Engineer: What is the target, and where does the binder sit on it?

Analyst: It is a PIN domain-containing protein from Candidatus Lokiarchaeota archaeon, and the sequence may be only one domain of it. The site is mostly helical. Ile6, Ile10, Leu13, Leu41, Ile45 and Leu48 form a greasy surface, with Asn14 and Lys47 beside it, Arg123 on one side and Asp66 on another.

Engineer: The target sequence is this: MIILDISSAIHILNGNESLKNVIDKFGADKFGITSPTIFELYHGIYKLRYLKRKIPELNFENLLEDLEDFIKQLHVFSLNERAANLGAKIHMELKGKRQEIDVFDCLIAAIIITNGFKQIITRNQKHFEKIKELVLYTF
The binder is a nanobody, numbered straight along its chain rather than by an antibody scheme, and it starts as: EVQLVESGGGLVQAGGSLRLSCVASGIIIDTEWIAWYRQPPGNERDWVATIIARKIVYADSVKGRFTVSRDNAKNTLYLQMNSLEPEDTATYYCWDIFKNIWGQGTLVTVSS

Predicted structure:
């Protein structure tokens, strides 16, 4: 199981063939996404709707459908109590070492680890490299 | 630091064309969603076009005249504006949706 973060998810959604070819070759059943990343993706779309933009409702609905179709092709791993606890621990341990990373990156890492996985594909290497349990693939 | 810098604005006669550039630094444009907005003199910012996923969505007022494209090697988003009208006169901005960051804008003036 290889986990996408927001950087790899957006790269694929934007139609870049390098990661799309990897997913098509190995099958979507090898790839997962976490609920913090799903939040970030939907949050990006809802900014367009609720920040007083004149985007036609039909185009907005189509954007939501495309995102929903993308997520349906992946294994979804949700934030549970055990992952929330571990994520909070990771965040504060790193902050205590003056190596603080974003809270959402800590939650993503905790979800990977608590599910017994270790592989993430990302452009945020500087954040995730501080978490020893992870194996990073970059693009 | 993350920055977006627009360029390519200027004075053009009605019916003319311009290409605007939005150059990104501190981010990689092919892992972002970017929108073009414009602010006509004395008015609010209006949405022009958005590139999200594999889709490019345009405001009805610019469909068929404006085209968005992306050059990942140059980390740049373009707005090709054809058949310009005086009503297209505005300051044009690019906006990074995830980062909530705006460029400084580039002025387009279309004379009759």
């Amino acid at each position: 199981m290889i986990i996408l973060d927001i950087s790899s998810a957006i790269h694929i959604l934007n139609g870049n063939e390098s990661l799309k070819n990897v997913i098509d070759k190995f099958g979507a059943d090898k790839f997962g996404i976490t609920s913090p990343t799903i939040f970030e993706l939907y949050h990006g779309i809802y900014k367009l709707r609720y920040l007083k933009r004149k985007i036609p409702e039909l185009n907005f609905e189509n954007l939501l459908e495309d995102l929903e179709d993308f997520i349906k092709q992946l294994h979804v791993f949700s934030l549970n109590e055990r992952a929330a606890n571990l994520g909070a621990k990771i965040h504060m341990e790193l902050k205590g070492k003056r190596q603080e990373i974003d809270v959402f990156d800590c939650l993503i890492a905790a979800i990977i680890i608590t599910n017994g996985f270790k592989q993430i594909i990302t452009r945020n290497q500087k954040h995730f490299e501080k978490i020893k349990e992870l194996v990073l693939y970059t693009f | 630091e993350v920055q977006l810098v627009e360029s390519g604005g200027g004075l053009v006669q009605a019916g003319g064309s311009l290409r605007l550039s939005c150059v990104a630094s501190g981010i990689i444009i092919d892992t972002e969603w970017i929108a073009w907005y414009r602010q006509p003199p004395g008015n609010e910012r209006d949405w022009v076009a958005t590139i999200i996923a594999r889709k490019i969505v345009y405001a009805d007022s610019v469909k068929g005249r404006f085209t968005v494209s992306r050059d990942n090697a140059k980390n740049t988003l373009y707005l090709q504006m054809n058949s310009l009208e005086p009503e297209d006169t505005a300051t044009y901005y690019c906006w990074d949706i995830f980062k909530n960051i705006w460029g400084q804008g580039t002025l387009v003036t279309v004379s009759s």

Analyst: The binding labels here come from scoring interfaces in predicted structures; nothing is measured.

Engineer: Round one makes two changes: lysine in place of Thr31 in CDR1, and isoleucine in place of Thr50 in CDR2. How does it fare?

Analyst: It is much less likely to bind, by the model, so the start remains the running best. Thr31 touches the target's Ser7, Arg123 and Phe139, while Thr50 only grazes Leu48. With both changes the model cannot place the complex reliably. Lysine's positive charge near Arg123 may be part of the reason.

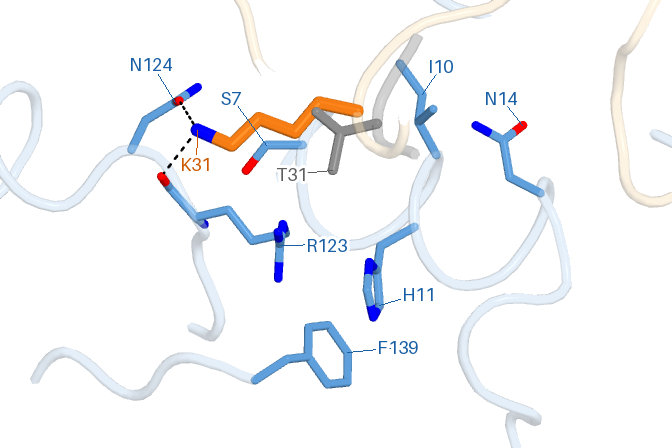
Lysine in place of Thr31, near target residues Ser7, Arg123 and Phe139; the old side chain is gray, the new one orange and the target blue. Each close-up shows one of several predicted models, with close polar atoms joined by dashes; a bond that most other predictions lack is treated as absent in the text.

Engineer: Next, aspartate in place of Thr31, with tryptophan in place of Phe98 in CDR3?

Analyst: This pair is inferior by the score, and the running best stands. Asp31 gains a salt bridge with Arg123 and a hydrogen bond to His11. Trp98 keeps its backbone hydrogen bond to Lys47 and reaches Leu41, but loses Ile6, where Phe98 sat. The binder also shifts, and Asp30 loses its own salt bridge with Arg123, so the new charge pair probably replaces one rather than adding one.

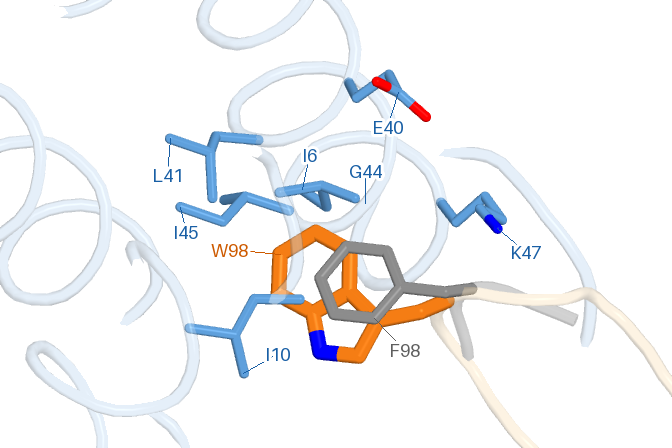
Tryptophan in place of Phe98, near target residues Ile6, Ile10, Leu41, Gly44 and Lys47.

Engineer: Round three has aspartate in place of Thr50, serine in place of Ala53, also in CDR2, and methionine in place of Phe98.

Analyst: By the score it is far inferior, and nothing carries forward. Ser53 loses the backbone hydrogen bond that Ala53 makes to Asn14. Met98 gives up Ile6 but gains Glu40 and Leu41. Asp50 lies loosely by Leu48 and Ile55, where a charge has little to gain; the three effects can't be separated.

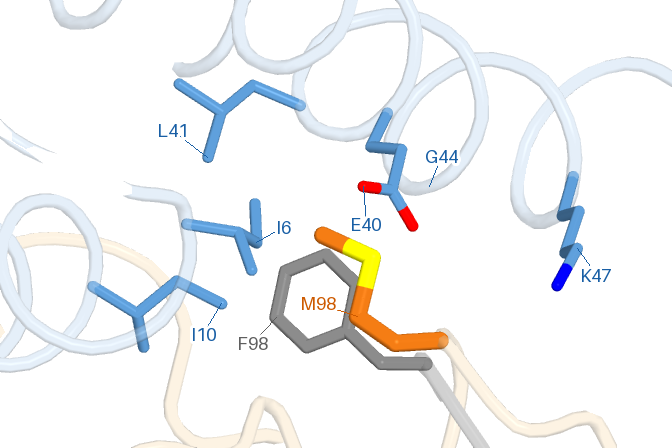
Methionine in place of Phe98, near target residues Ile6, Ile10, Glu40, Leu41 and Gly44.

Engineer: What about alanine in place of Glu32 in CDR1, glycine in place of Arg54 in CDR2, and isoleucine in place of Phe98?

Analyst: The model rates this design more likely to bind, and it becomes the running best. Ala32 keeps the backbone hydrogen bond to Asn14, and Gly54 keeps its backbone bond with Leu13. Ile98 leaves Gly44 but still covers Ile6 and Ile10, greasy against greasy. The trimmed side chains seem to have been contributing little, though the round credits no single change.

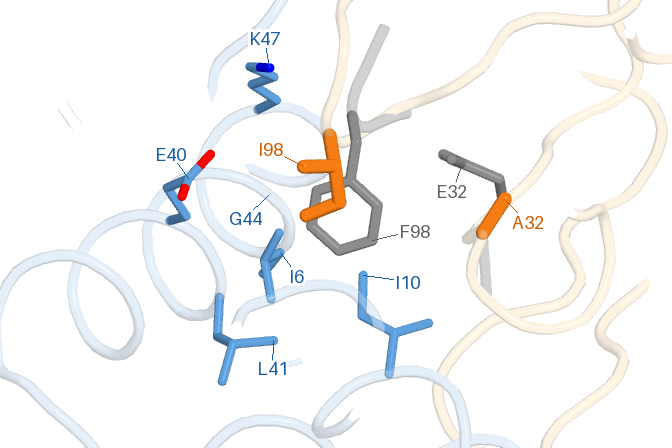
Isoleucine in place of Phe98 and alanine in place of Glu32, near target residues Ile6, Ile10, Gly44 and Lys47.

Engineer: From there, aspartate in place of Ile28 in CDR1 and arginine in place of Lys55 in CDR2?

Analyst: Again superior by the score, so both changes carry forward. Ile28 only rests against Arg123; Asp28 adds a salt bridge to it, a natural match of charges. Arg55 keeps the salt bridge with Asp66 but drops Lys55's contacts with Asn62 and Leu63. Asp30 also gains a hydrogen bond to His11.

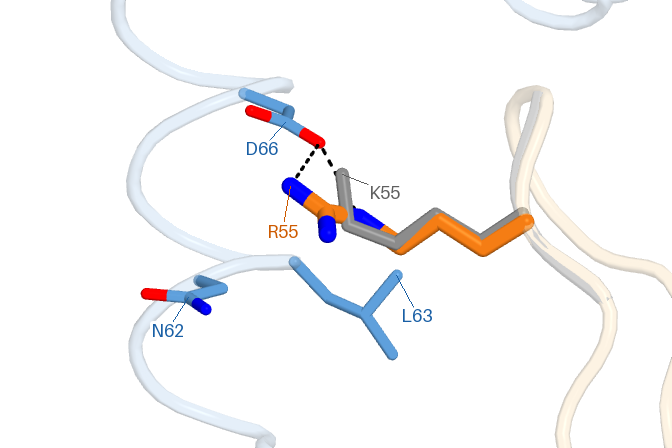
Arginine in place of Lys55, near target residues Asn62, Leu63 and Asp66.

Engineer: Now glutamine in place of Asp28, and alanine in place of Trp33 in CDR1.

Analyst: Much less likely to bind, by the model; the running best holds. Trp33 covers Ile10, Leu13, Leu41 and Ile45 and hydrogen-bonds to Asn14. Ala33 merely grazes Ile10, probably because it is too small to fill the space. Gln28 trades the salt bridge with Arg123 for a hydrogen bond.

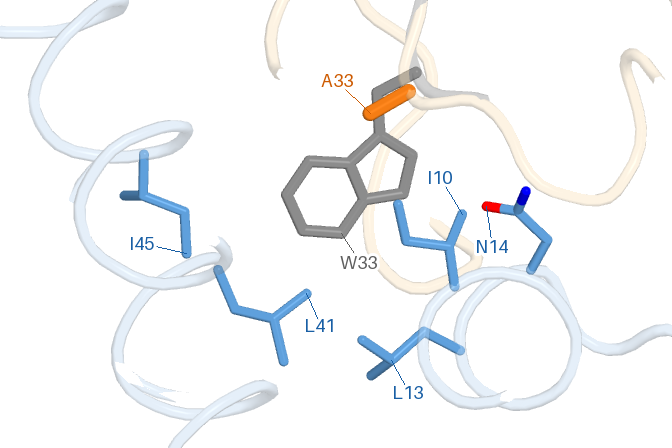
Alanine in place of Trp33, near target residues Ile10, Leu13, Asn14, Leu41 and Ile45.

Engineer: Serine in place of Thr31, with glutamate in place of Arg55?

Analyst: That design is less likely to bind, by the model, and is dropped. Ser31 hydrogen-bonds to His11 and Arg123 but loses Ser7 and Phe139. Glu55 replaces a salt bridge with a negative charge close to Asp66, and that repulsion is a likely cost.

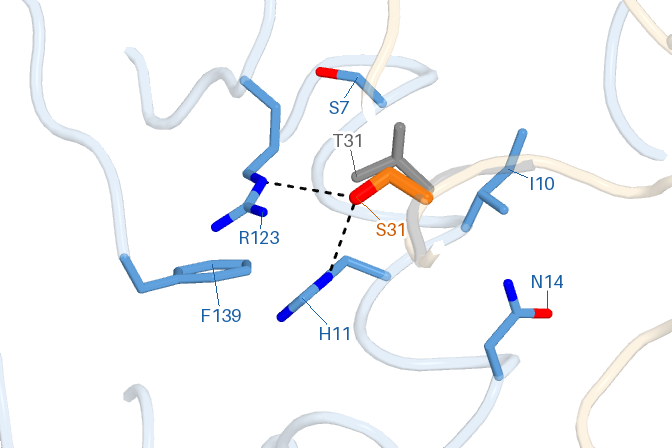
Serine in place of Thr31, near target residues Ser7, His11, Arg123 and Phe139.

Engineer: Phenylalanine in place of Asp30 in CDR1, plus tyrosine in place of Asn100 in CDR3.

Analyst: Far inferior by the score, leaving the running best unchanged. Asp30 has a salt bridge with Arg123, a hydrogen bond to His11, and backbone hydrogen bonds to Asn14 and Asn16. Phe30 keeps the backbone bonds and touches His11 and Phe139, but it has no charge to offer Arg123, which probably hurts. Tyr100 gains contact with Lys47.

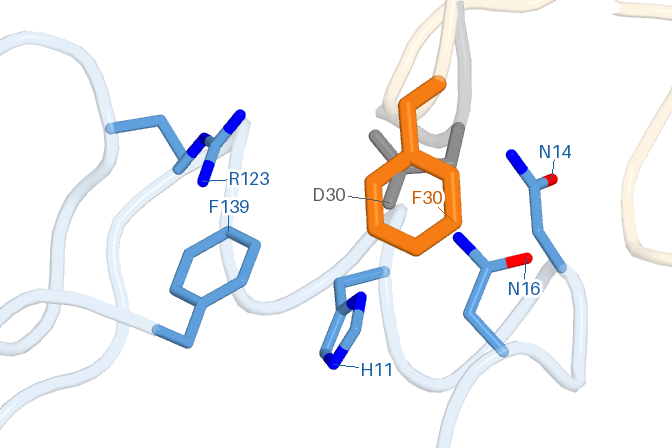
Phenylalanine in place of Asp30, near target residues His11, Asn14, Asn16, Arg123 and Phe139.

Engineer: Histidine in place of Trp33, threonine in place of Gly54, and isoleucine in place of Val57 in CDR2?

Analyst: The score places it below the running best, inferior but not drastically so. His33 keeps Ile10 and the hydrogen bond to Asn14, yet loses Leu13, Leu41 and Ile45; a smaller, more polar ring likely suits that greasy patch less well. Thr54 makes a backbone bond with Leu13, and Ile57 moves from Glu57 and Leu58 to Asn59 and Leu63.

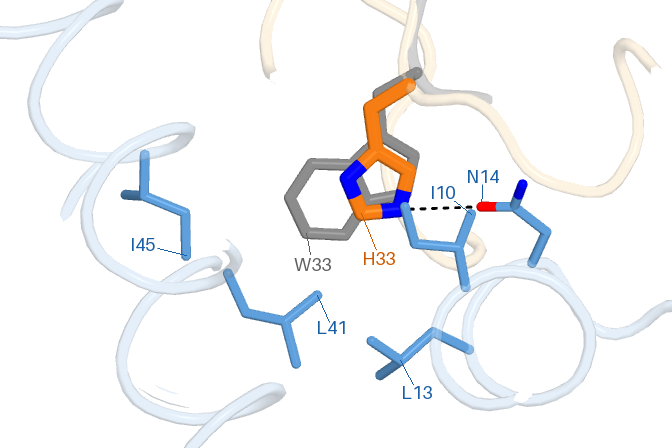
Histidine in place of Trp33, near target residues Ile10, Leu13, Asn14, Leu41 and Ile45.

Engineer: Leucine in place of Asp30, valine in place of Ile97 in CDR3, and leucine in place of Asn100.

Analyst: By the model, this one is much less likely to bind, and it is set aside. Val97 keeps all of Ile97's contacts, with Gly44, Leu48 and Lys47, and Leu100 gains Lys47. Leu30 retains the backbone bonds but loses the salt bridge with Arg123 and the bond to His11, the clearest loss here.

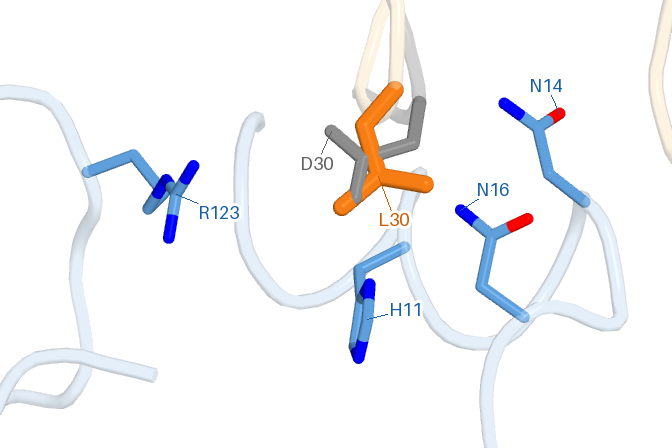
Leucine in place of Asp30, near target residues His11, Asn14, Asn16 and Arg123.

Engineer: Then glutamine in place of Thr31, asparagine in place of Ile97, and aspartate in place of Ile98?

Analyst: Far inferior by the score; the running best stays. Gln31 keeps every contact of Thr31 and adds a hydrogen bond to the backbone of Ser7. Asn97 bonds to the backbone of Gly44 but loses Leu48. Asp98 keeps only its backbone bond to Lys47, abandoning Ile6 and Ile10, and a charge is probably a poor fit beside those isoleucines.

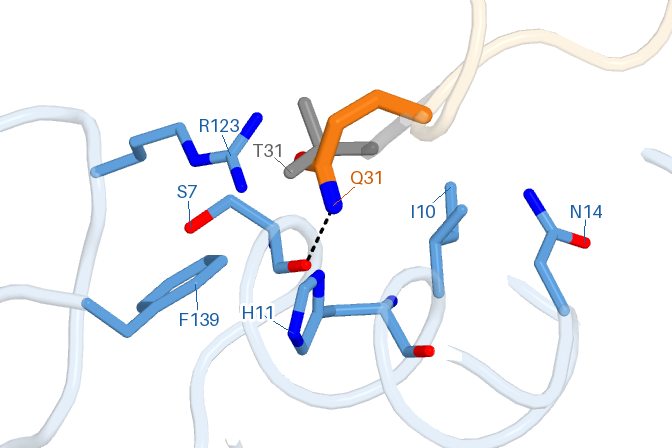
Glutamine in place of Thr31, near target residues Ser7, His11, Arg123 and Phe139.

Engineer: Alanine in place of Asp30, serine in place of Thr50, and tyrosine in place of Ile52 in CDR2.

Analyst: This is much less likely to bind, by the model, and does not carry forward. Tyr52 keeps Leu63 and adds Ile45, while Ser50 has no lasting contact. Ala30 holds the backbone bonds to Asn14 and Asn16 but, being uncharged, cannot pair with Arg123, a plausible main cost.

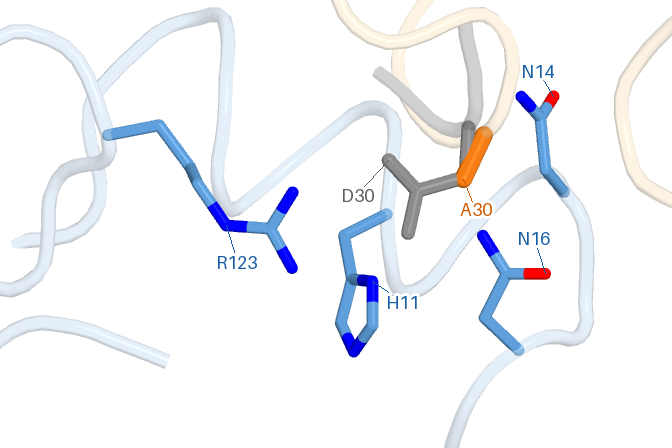
Alanine in place of Asp30, near target residues His11, Asn14, Asn16 and Arg123.

Engineer: Asparagine in place of Asp28, with glutamate in place of Gly54?

Analyst: Inferior by the score, so the running best is kept. Asn28 still touches Arg123 but, without a charge, loses the salt bridge, which may explain the drop. Glu54 gains contacts with Asn14 and Gly15 and a backbone bond with Leu13. Asp30 loses its bond to His11.

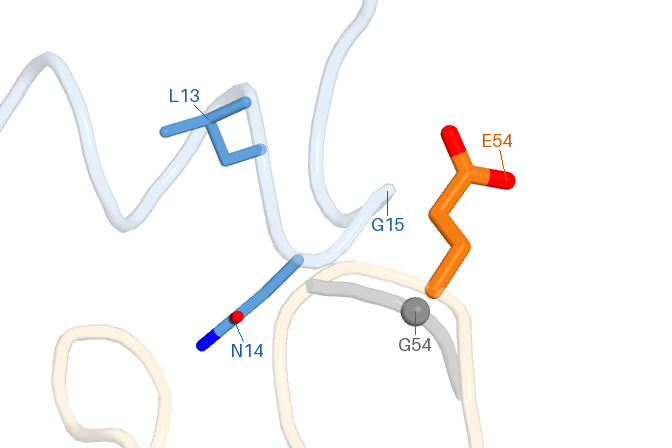
Glutamate in place of Gly54, near target residues Leu13, Asn14 and Gly15.

Engineer: Alanine in place of Asp30 again, now with aspartate in place of Gly54 and tyrosine in place of Trp95 in CDR3.

Analyst: The model again makes it much less likely to bind. Ala30 loses the same salt bridge, and Tyr95 only skims Lys47, where Trp95 covers Lys47 and Lys52. Asp54 gains little beyond a light touch on Gly15. Both larger losses could matter.

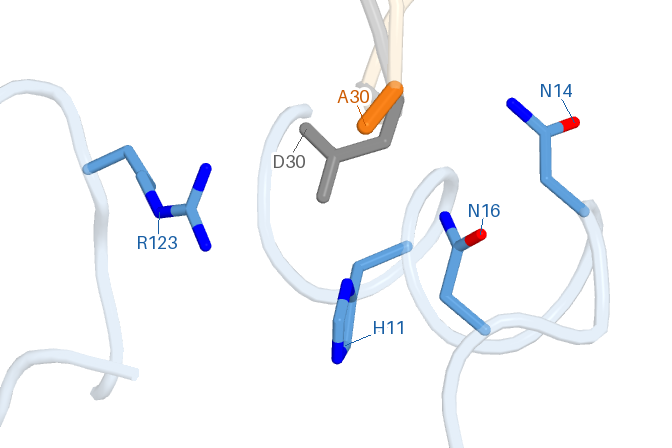
Alanine in place of Asp30, near target residues His11, Asn14, Asn16 and Arg123.

Engineer: Asparagine in place of Asp28, serine in place of Gly54, and histidine in place of Arg55?

Analyst: Less likely to bind, by the model, and not adopted. His55 hydrogen-bonds to Asp66 and touches Leu63, but Arg55's salt bridge is gone, as is Asp28's with Arg123. Losing two charge pairs probably outweighs the backbone bond Ser54 makes with Leu13.

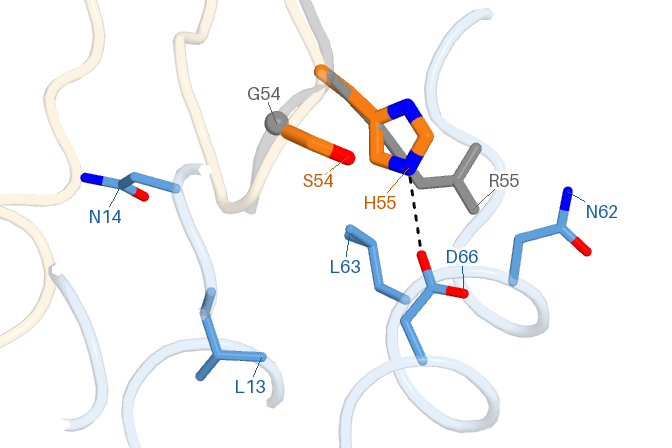
Histidine in place of Arg55 and serine in place of Gly54, near target residues Leu13, Asn14, Leu63 and Asp66.

Engineer: And aspartate in place of Trp33, with serine in place of Gly54?

Analyst: Far inferior by the score, and the binder settles in a different pose. Asp33 forms a salt bridge with Lys47 but gives up the whole greasy patch under Trp33, which a small charged side chain is unlikely to cover. Ser54 now meets Ile10 and Asn14.

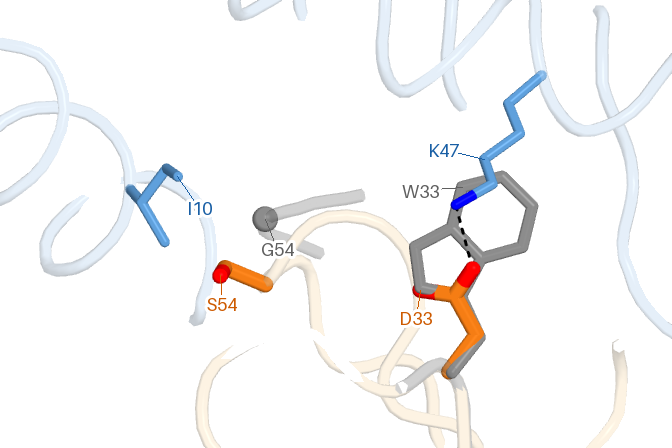
Aspartate in place of Trp33 and serine in place of Gly54, near target residues Ile10 and Lys47, with the old binder laid onto the new pose.

Engineer: Which design is best overall?

Analyst: The one from round five, which the model rates much more likely to bind than the start. It carries Asp28, Ala32, Gly54, Arg55 and Ile98, and its sequence is: EVQLVESGGGLVQAGGSLRLSCVASGIDIDTAWIAWYRQPPGNERDWVATIIAGRIVYADSVKGRFTVSRDNAKNTLYLQMNSLEPEDTATYYCWDIIKNIWGQGTLVTVSS

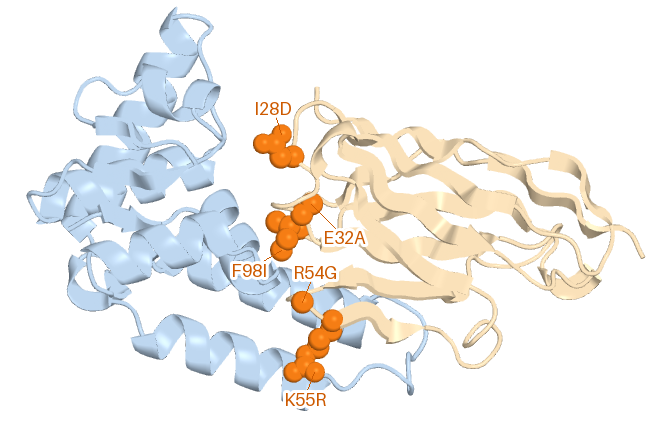
The whole final complex, target pale blue and binder pale orange, with the side chains that differ from the start as orange spheres.

Engineer: So what does this target want from a binder?

Analyst: The predictions favor a broad aromatic at position 33, over Ile10, Leu13, Leu41 and Ile45; alanine, histidine and aspartate there all come with losses. They favor acids at 28 and 30 facing Arg123, and every uncharged substitute for Asp30 sits in a far inferior design. Arginine at 55 suits Asp66, while glutamate invites repulsion. At 98, isoleucine covers Ile6 and Ile10; avoid a charge there. Threonine at 31 outlasts lysine, aspartate, serine and glutamine, though the contacts don't fully say why. Glycine at 54 also outlasts its substitutes, but never in a test of its own. Keep the backbone hydrogen bonds to Asn14 and Lys47, remembering that they survive in many weaker designs and so are not enough alone. Every round combines changes, so these remain leanings, not proofs.